Side-chain swaps in a nanobody against an SLT domain protein

Our target is a transglycosylase SLT domain-containing protein from a Gemmatimonadota bacterium.

Here is the target sequence, which may be just one domain: MWNAGRSRAAAALLCVLAPGALEAQSGKSDEAAFLRAVGEHFATPPGEVMVLSRWDLSTAEIPVVLRLATRAGVPPDVVVAQRRRGASWLEIARTYSVHAGDFHVPINGSAGFLAAVYARFEARVASEWRDVSLSDEELVGLVNVRFLSRSLGVPASSVLSELGGGDVVAAYIRLSGRY

And here is the starting nanobody: QVQLQESGGGLVMTGGSLRLSCAVSGRISSNDALAWFRQAPGKEREFVSGMYWSLDFTYSADSVKDRFTISRDKTKNTVYLQMNSLKPEDTAVYYCAALPKGFLLAMIENPDNLYWGQGTQVTVSS

Modelled complex:
């Protein structure tokens, strides 16, 4: 029963599609590449990473789930369940003794769309960074800046310039193609 | 290497209760995921409720979360499904499933890769 064969269909053929469908197909391929990089970084099999994308999480939120699950020593389901109950990402992090300062990524140069976040960090000494507020979008941004920088071996400032307010998949593709 | 055997099925009246058991044998570790699925006649097998062997965490389908409770007894190597307030639509074959070193969401999305028991019939009569 559990070893029953799975039907695998490999469709390598170029299909004749409407113009917008071609861009949608390319976007799904790009997303899969991003999620494979996420899986490699967090030592999570690609099939399991893909499962997370089906559970009311944006693609940008998947690295957040995996980082918190790894820090907490729990399966990602636990983190997903907390999110689905309405907790903010910072609230979830705090339950595992992860604080705002733990998300800080050192940069040289412009903070881009995270400039307000970096201004809040700069207003305090590092020992007080636990008190910095982060919105969900800001926390997700910081996590992806660190993830992309580490995964691709590029400066965090380069990641910031490419993210431009949130399209992590596009940023990944542009950065991986350049470097 | 995990083997699963369900028991406790039977005929029960609407509004009644039933407790299913799943005897687990072979190698099982703290991070292994265990779940109950069910399959009604003419329908696809669907997830009911799941848990981890050692972690205090459960997840249940919305249709049953207020009526069914999954649990385990480590000394008996047994997973249970307590079913209360039974309805005719709960009539199905109930299956125990395991995914060693996997997580519950993966069981829900990719059931073909699970270890399965043989199933136990539950029939809820009006």

Every structure and outcome that follows is a prediction from a structural model, plausible but never checked by experiment.

We begin with Gly102Thr, numbering straight along the chain, and of the two, starting nanobody and mutant, the better predicted binder is the mutant. Position 102 sits in CDR3, the third binding loop. Glycine only grazes the target's Glu48, whereas threonine makes a hydrogen bond to it, and a hydroxyl is a natural partner for a carboxylate. The pose shifts as well. The binder's Asn31 and Phe103 gain contact with target Pro75 and Val51, respectively, while its Leu105 leaves target Val80 and its Ile108 leaves target Trp55. So the new bond may be only part of the explanation. This mutant becomes the current lead.

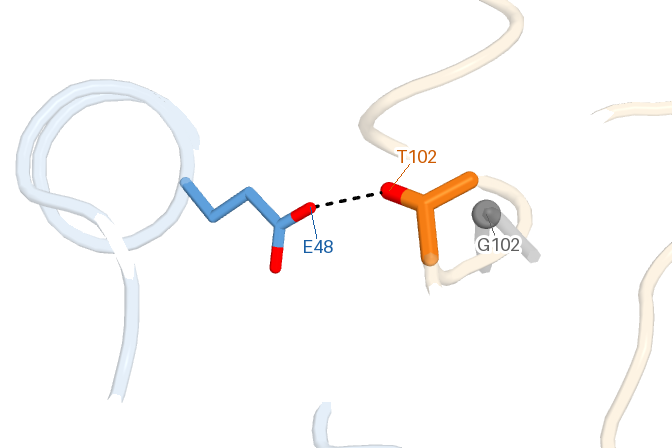
Gly102Thr is shown beside target Glu48, with the old residue in gray, the new side chain in orange and the target in blue. Here and below, any dashes link polar atoms that lie close in one sampled model; the discussion ignores those that don't recur across predictions.

The mutant bearing Phe103Tyr + Leu104Gly + Leu105Thr is predicted to fall far short of the current lead. In the lead's CDR3, Phe103 rests against target Glu48, Val51, Leu52, Pro76 and Asp77. The binder's Leu105 lies against target Trp55 and Asp77, and both leucines hydrogen-bond to that aspartate through their backbones. The mutant cannot be placed reliably, so we have no new contacts to read. Lost hydrophobic surface and a floppier loop are plausible causes, but we cannot separate the three swaps.

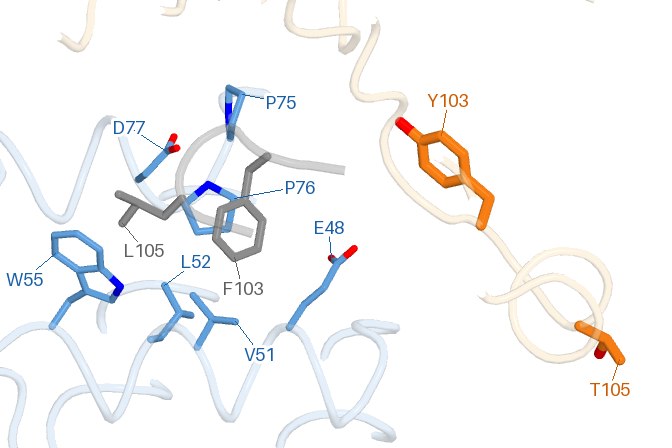
Phe103Tyr and Leu105Thr are laid onto the earlier pose, among target residues including Leu52, Trp55 and Asp77.

Set Phe103Ile + Leu105Glu + Ala106Asp against the current lead, and the computed outcome is strongly negative for binding. No dependable pose emerges. The binder gives up its aromatic ring at 103 and gains two acids, one replacing an alanine that just brushes target Glu48 and Val51. With Glu48 and Asp77 already on the target's side, charge repulsion may compound the loss of packing.

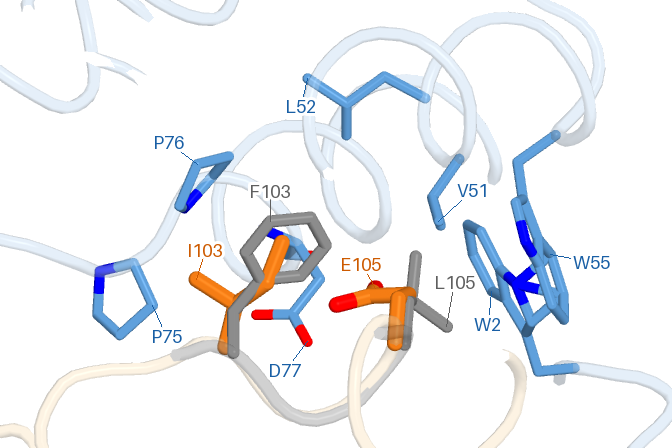
Phe103Ile and Leu105Glu are overlaid on the earlier pose, near target Val51, Leu52, Trp55 and Asp77.

With Phe57Ala + Leu104Phe + Leu105Pro, the complex is expected to form far less readily. The binder's Phe57, in CDR2, covers target Asp77, Val78 and Ala81, a surface alanine is too small to match. Proline, meanwhile, constrains CDR3 and has no backbone amide hydrogen to donate, just where the backbone bonds to target Asp77. Either could matter, as could the bulkier residue at 104, but the mutant's placement is too uncertain to tell.

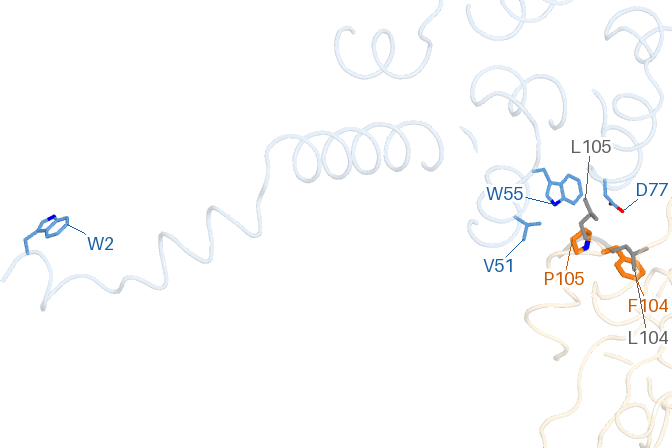
Leu105Pro and Leu104Phe appear with target Trp2, Val51, Trp55 and Asp77.

Between the current lead and the Leu55Ile mutant, neither is clearly the better predicted binder. This CDR2 position leans on target Pro75 with either side chain, so the contact seems to accept both hydrophobic shapes. The lead stays as it is.

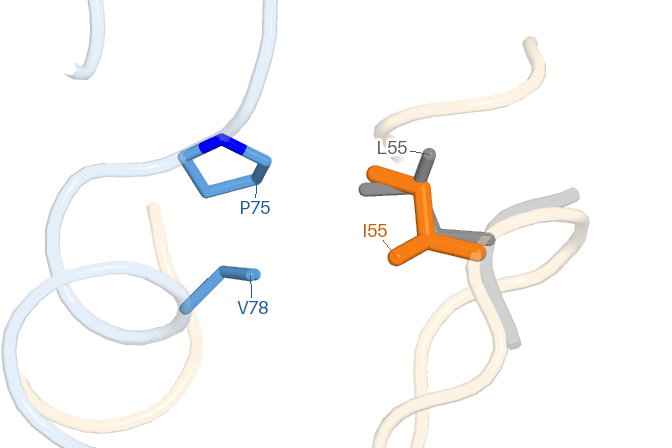
Leu55Ile is shown with target Pro75 and Val78.

The mutant bearing Pro111Ser is predicted to perform like the current lead. Neither proline nor serine keeps up a contact with the target from this part of CDR3, which fits the flat result. Again the lead is unchanged.

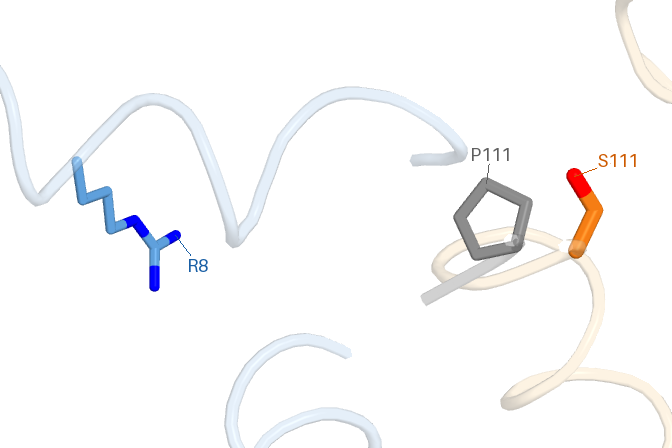
Pro111Ser is shown with target Arg8.

Now take Leu55Ile + Leu99Lys + Pro111Ser, and the computed outcome is positive for binding. The binder's residue 55 still meets target Pro75, while its CDR3 residues 99 and 111 have no lasting target contact before or after. But the pose moves: binder Leu105 regains target Val80, binder Ala106 settles against target Glu48, and binder Phe103 lets go of target Val51. It is tempting to credit Lys99, since the other swaps are each neutral alone, yet we never see it by itself, and the effect could need the combination. All three swaps join Thr102 in the current lead.

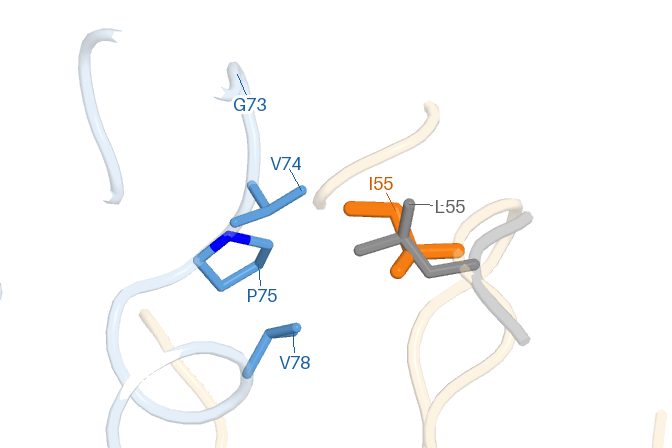
Leu55Ile is shown with target Gly73, Val74, Pro75 and Val78.

With Tyr52Lys + Tyr59Ile + Glu109Phe, the complex is predicted to form much less readily. Look at what these residues do in the lead. In CDR2, Tyr52 lies against target Pro75 and Asp77 and hydrogen-bonds to the latter, while the binder's Tyr59 contacts target Trp55. In CDR3, Glu109 touches target Val51 and forms a salt bridge with target Arg54, which phenylalanine cannot do. The mutant has no trustworthy pose, and we cannot say which swap costs most.

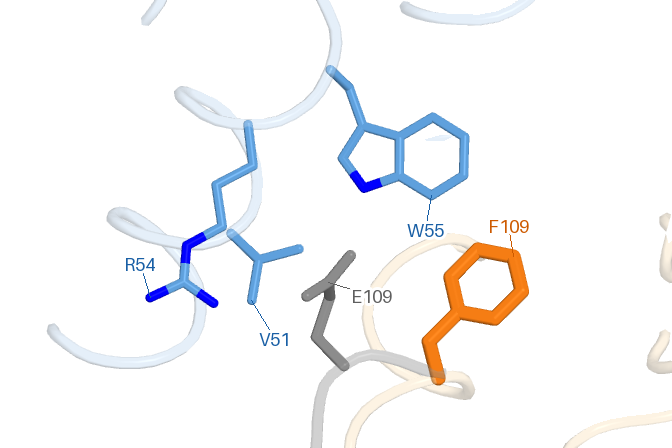
Glu109Phe is laid onto the earlier pose beside target Val51, Arg54 and Trp55.

Of the Leu104Arg mutant and the current lead, the better predicted binder is the lead, by a wide margin. You might expect arginine to suit the nearby target Asp77, but leucine bonds to that residue through its backbone, and with arginine no convincing arrangement appears. Perhaps a hydrophobic side chain helps hold the loop in shape for that bond.

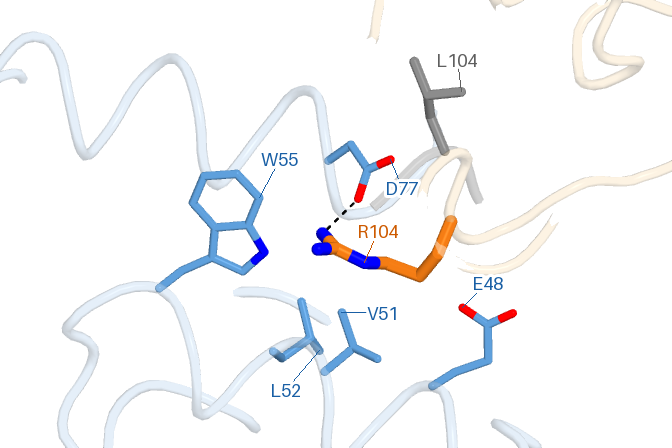
Leu104Arg is shown with target Glu48, Val51, Leu52, Trp55 and Asp77.

The mutant bearing Thr102Arg is predicted to underperform the current lead. Threonine's hydrogen bond to target Glu48 disappears, arginine finds no stable partner, and the binder's Ala106 loses its contact with that glutamate too. A short, well-placed polar group apparently serves better here than a long, flexible one with the complementary charge.

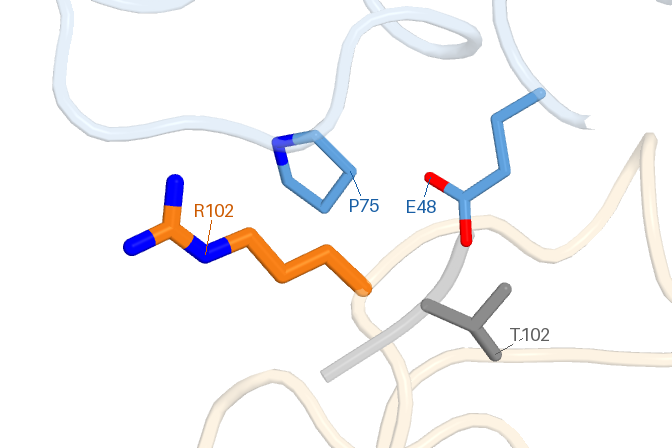
Thr102Arg is shown with target Glu48 and Pro75.

For Leu105Lys against the current lead, the computed outcome is flat for binding. Lysine keeps the backbone bond to target Asp77 and the contact with target Trp55, and trades packing against target Asp77 and Val80 for Val51. As the pose adjusts, binder Phe103 picks up target Val51 and Trp55, and binder Tyr59 slips off that tryptophan. Lysine's long hydrocarbon stem probably stands in for leucine. The lead keeps Leu105.

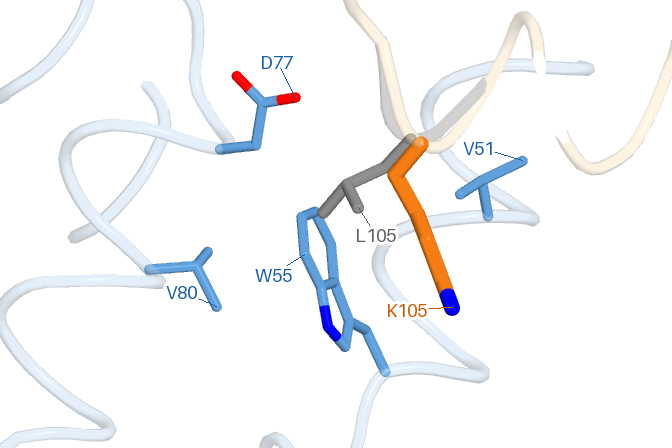
Leu105Lys is shown with target Val51, Trp55, Asp77 and Val80.

With Tyr52Ala + Leu104Pro + Leu105Ala, the complex is expected to form far less readily. All three original residues hydrogen-bond to target Asp77. The swaps remove the tyrosine's ring and hydroxyl, the amide hydrogen at 104 and most of the side chain that meets target Trp55. The model settles on no clear pose, so a lost hold on the aspartate is our inference.

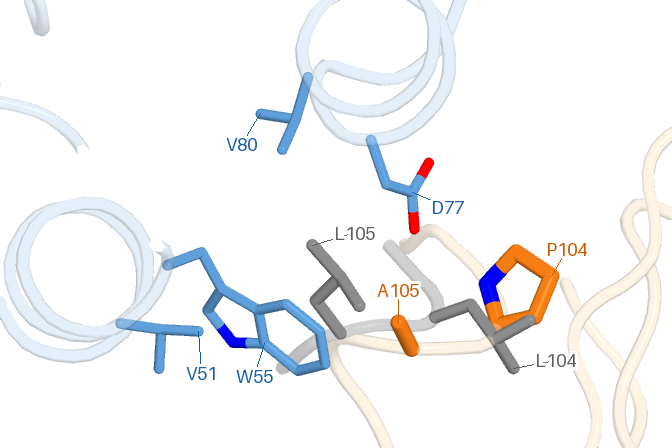
Leu105Ala and Leu104Pro are overlaid on the earlier pose with target Val51, Trp55, Asp77 and Val80.

Between the current lead and the Leu104Ile mutant, the better predicted binder is the mutant. Both make the same backbone bond to target Asp77, so the contacts do not explain the gain. Isoleucine stays hydrophobic but branches at the beta carbon, next to the backbone, which might steady the loop. We carry Ile104 into the current lead.

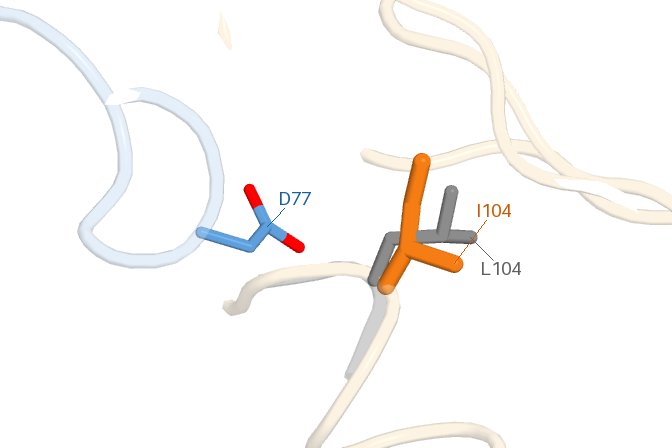
Leu104Ile is shown with target Asp77.

The mutant bearing Leu105Val is predicted to do far worse than the current lead. Valine still touches target Trp55 and Asp77 and keeps the backbone bond, so again the contacts offer no explanation. Since lysine is tolerated here, this position may need more reach than valine has, or may be strained by beta branching.

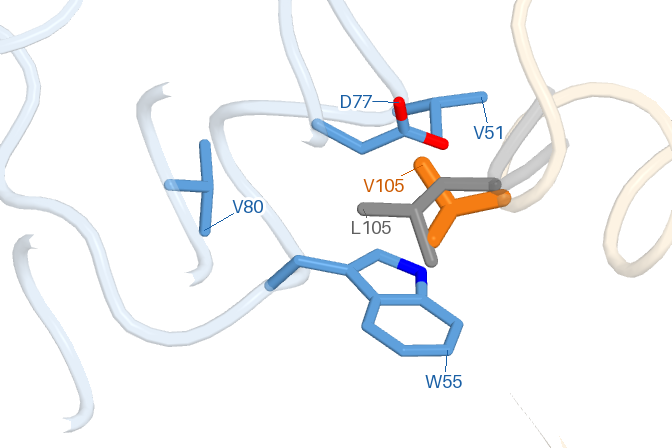
Leu105Val is shown with target Val51, Trp55, Asp77 and Val80.

Compare Ile104Asn with the current lead, and the computed outcome is sharply negative for binding. Where isoleucine bonds through its backbone to target Asp77, the asparagine mutant cannot be positioned with any certainty. Together with the arginine result, this suggests that the position needs a hydrophobic side chain.

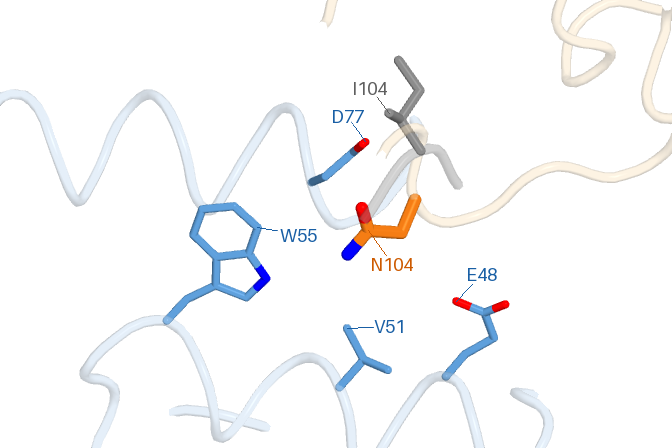
Ile104Asn is shown with target Glu48, Val51, Trp55 and Asp77.

With Tyr59Phe, the complex is predicted to form about as readily as before. Either ring rests against target Trp55, so the hydroxyl at this CDR2 position seems dispensable. The current lead keeps its tyrosine.

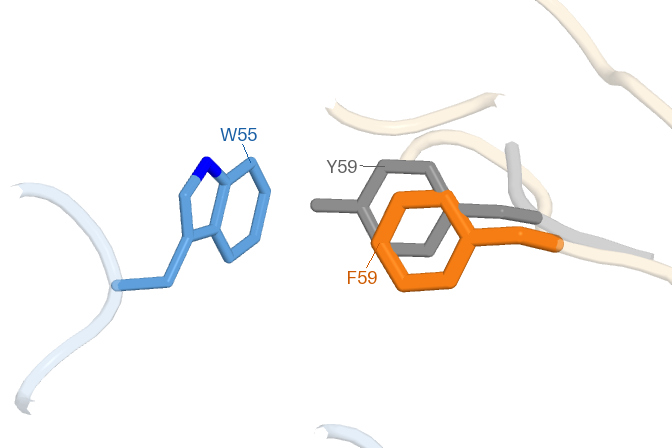
Tyr59Phe is shown with target Trp55.

The best design overall therefore carries Leu55Ile + Leu99Lys + Gly102Thr + Leu104Ile + Pro111Ser. Its interface is modelled with confidence, and it is predicted to bind far better than the starting nanobody.

Here is its sequence: QVQLQESGGGLVMTGGSLRLSCAVSGRISSNDALAWFRQAPGKEREFVSGMYWSIDFTYSADSVKDRFTISRDKTKNTVYLQMNSLKPEDTAVYYCAAKPKTFILAMIENSDNLYWGQGTQVTVSS

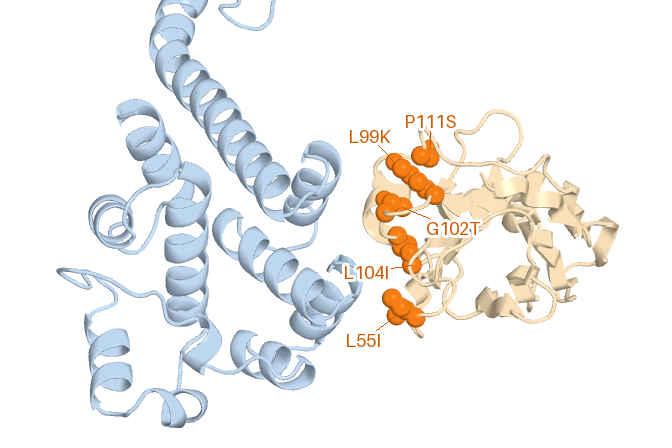
The whole final complex is shown with the target in pale blue, the binder in pale orange and the side chains that differ from the start as orange spheres.

So what does this target want? The predictions favor a binder built around the target's Asp77, with hydrogen bonds from the binder's Tyr52 and its backbone at 104 and 105. Around that center they favor hydrophobic packing: binder Phe103 against target Leu52 and Pro76, binder Phe57 against target Val78 and Ala81, and leucine or isoleucine at binder position 55 against target Pro75. The target's Trp55 is met by the binder's Leu105, Ile108 and a tyrosine or phenylalanine at 59. Further polar links join binder Thr102 to target Glu48, binder Glu109 to target Arg54, and binder Asn31 to the backbone of target Gly73.

Within CDR3, the predictions favor a short hydrogen-bonding residue at 102, an aliphatic one at 104, preferably isoleucine, and the reach of leucine or lysine at 105. They argue against arginine at 102, arginine or asparagine at 104, and valine at 105. And, on the weaker evidence of combined swaps, they argue against removing the interface's aromatic rings or putting proline, glycine or acids into the stretch of loop that holds the target's Asp77.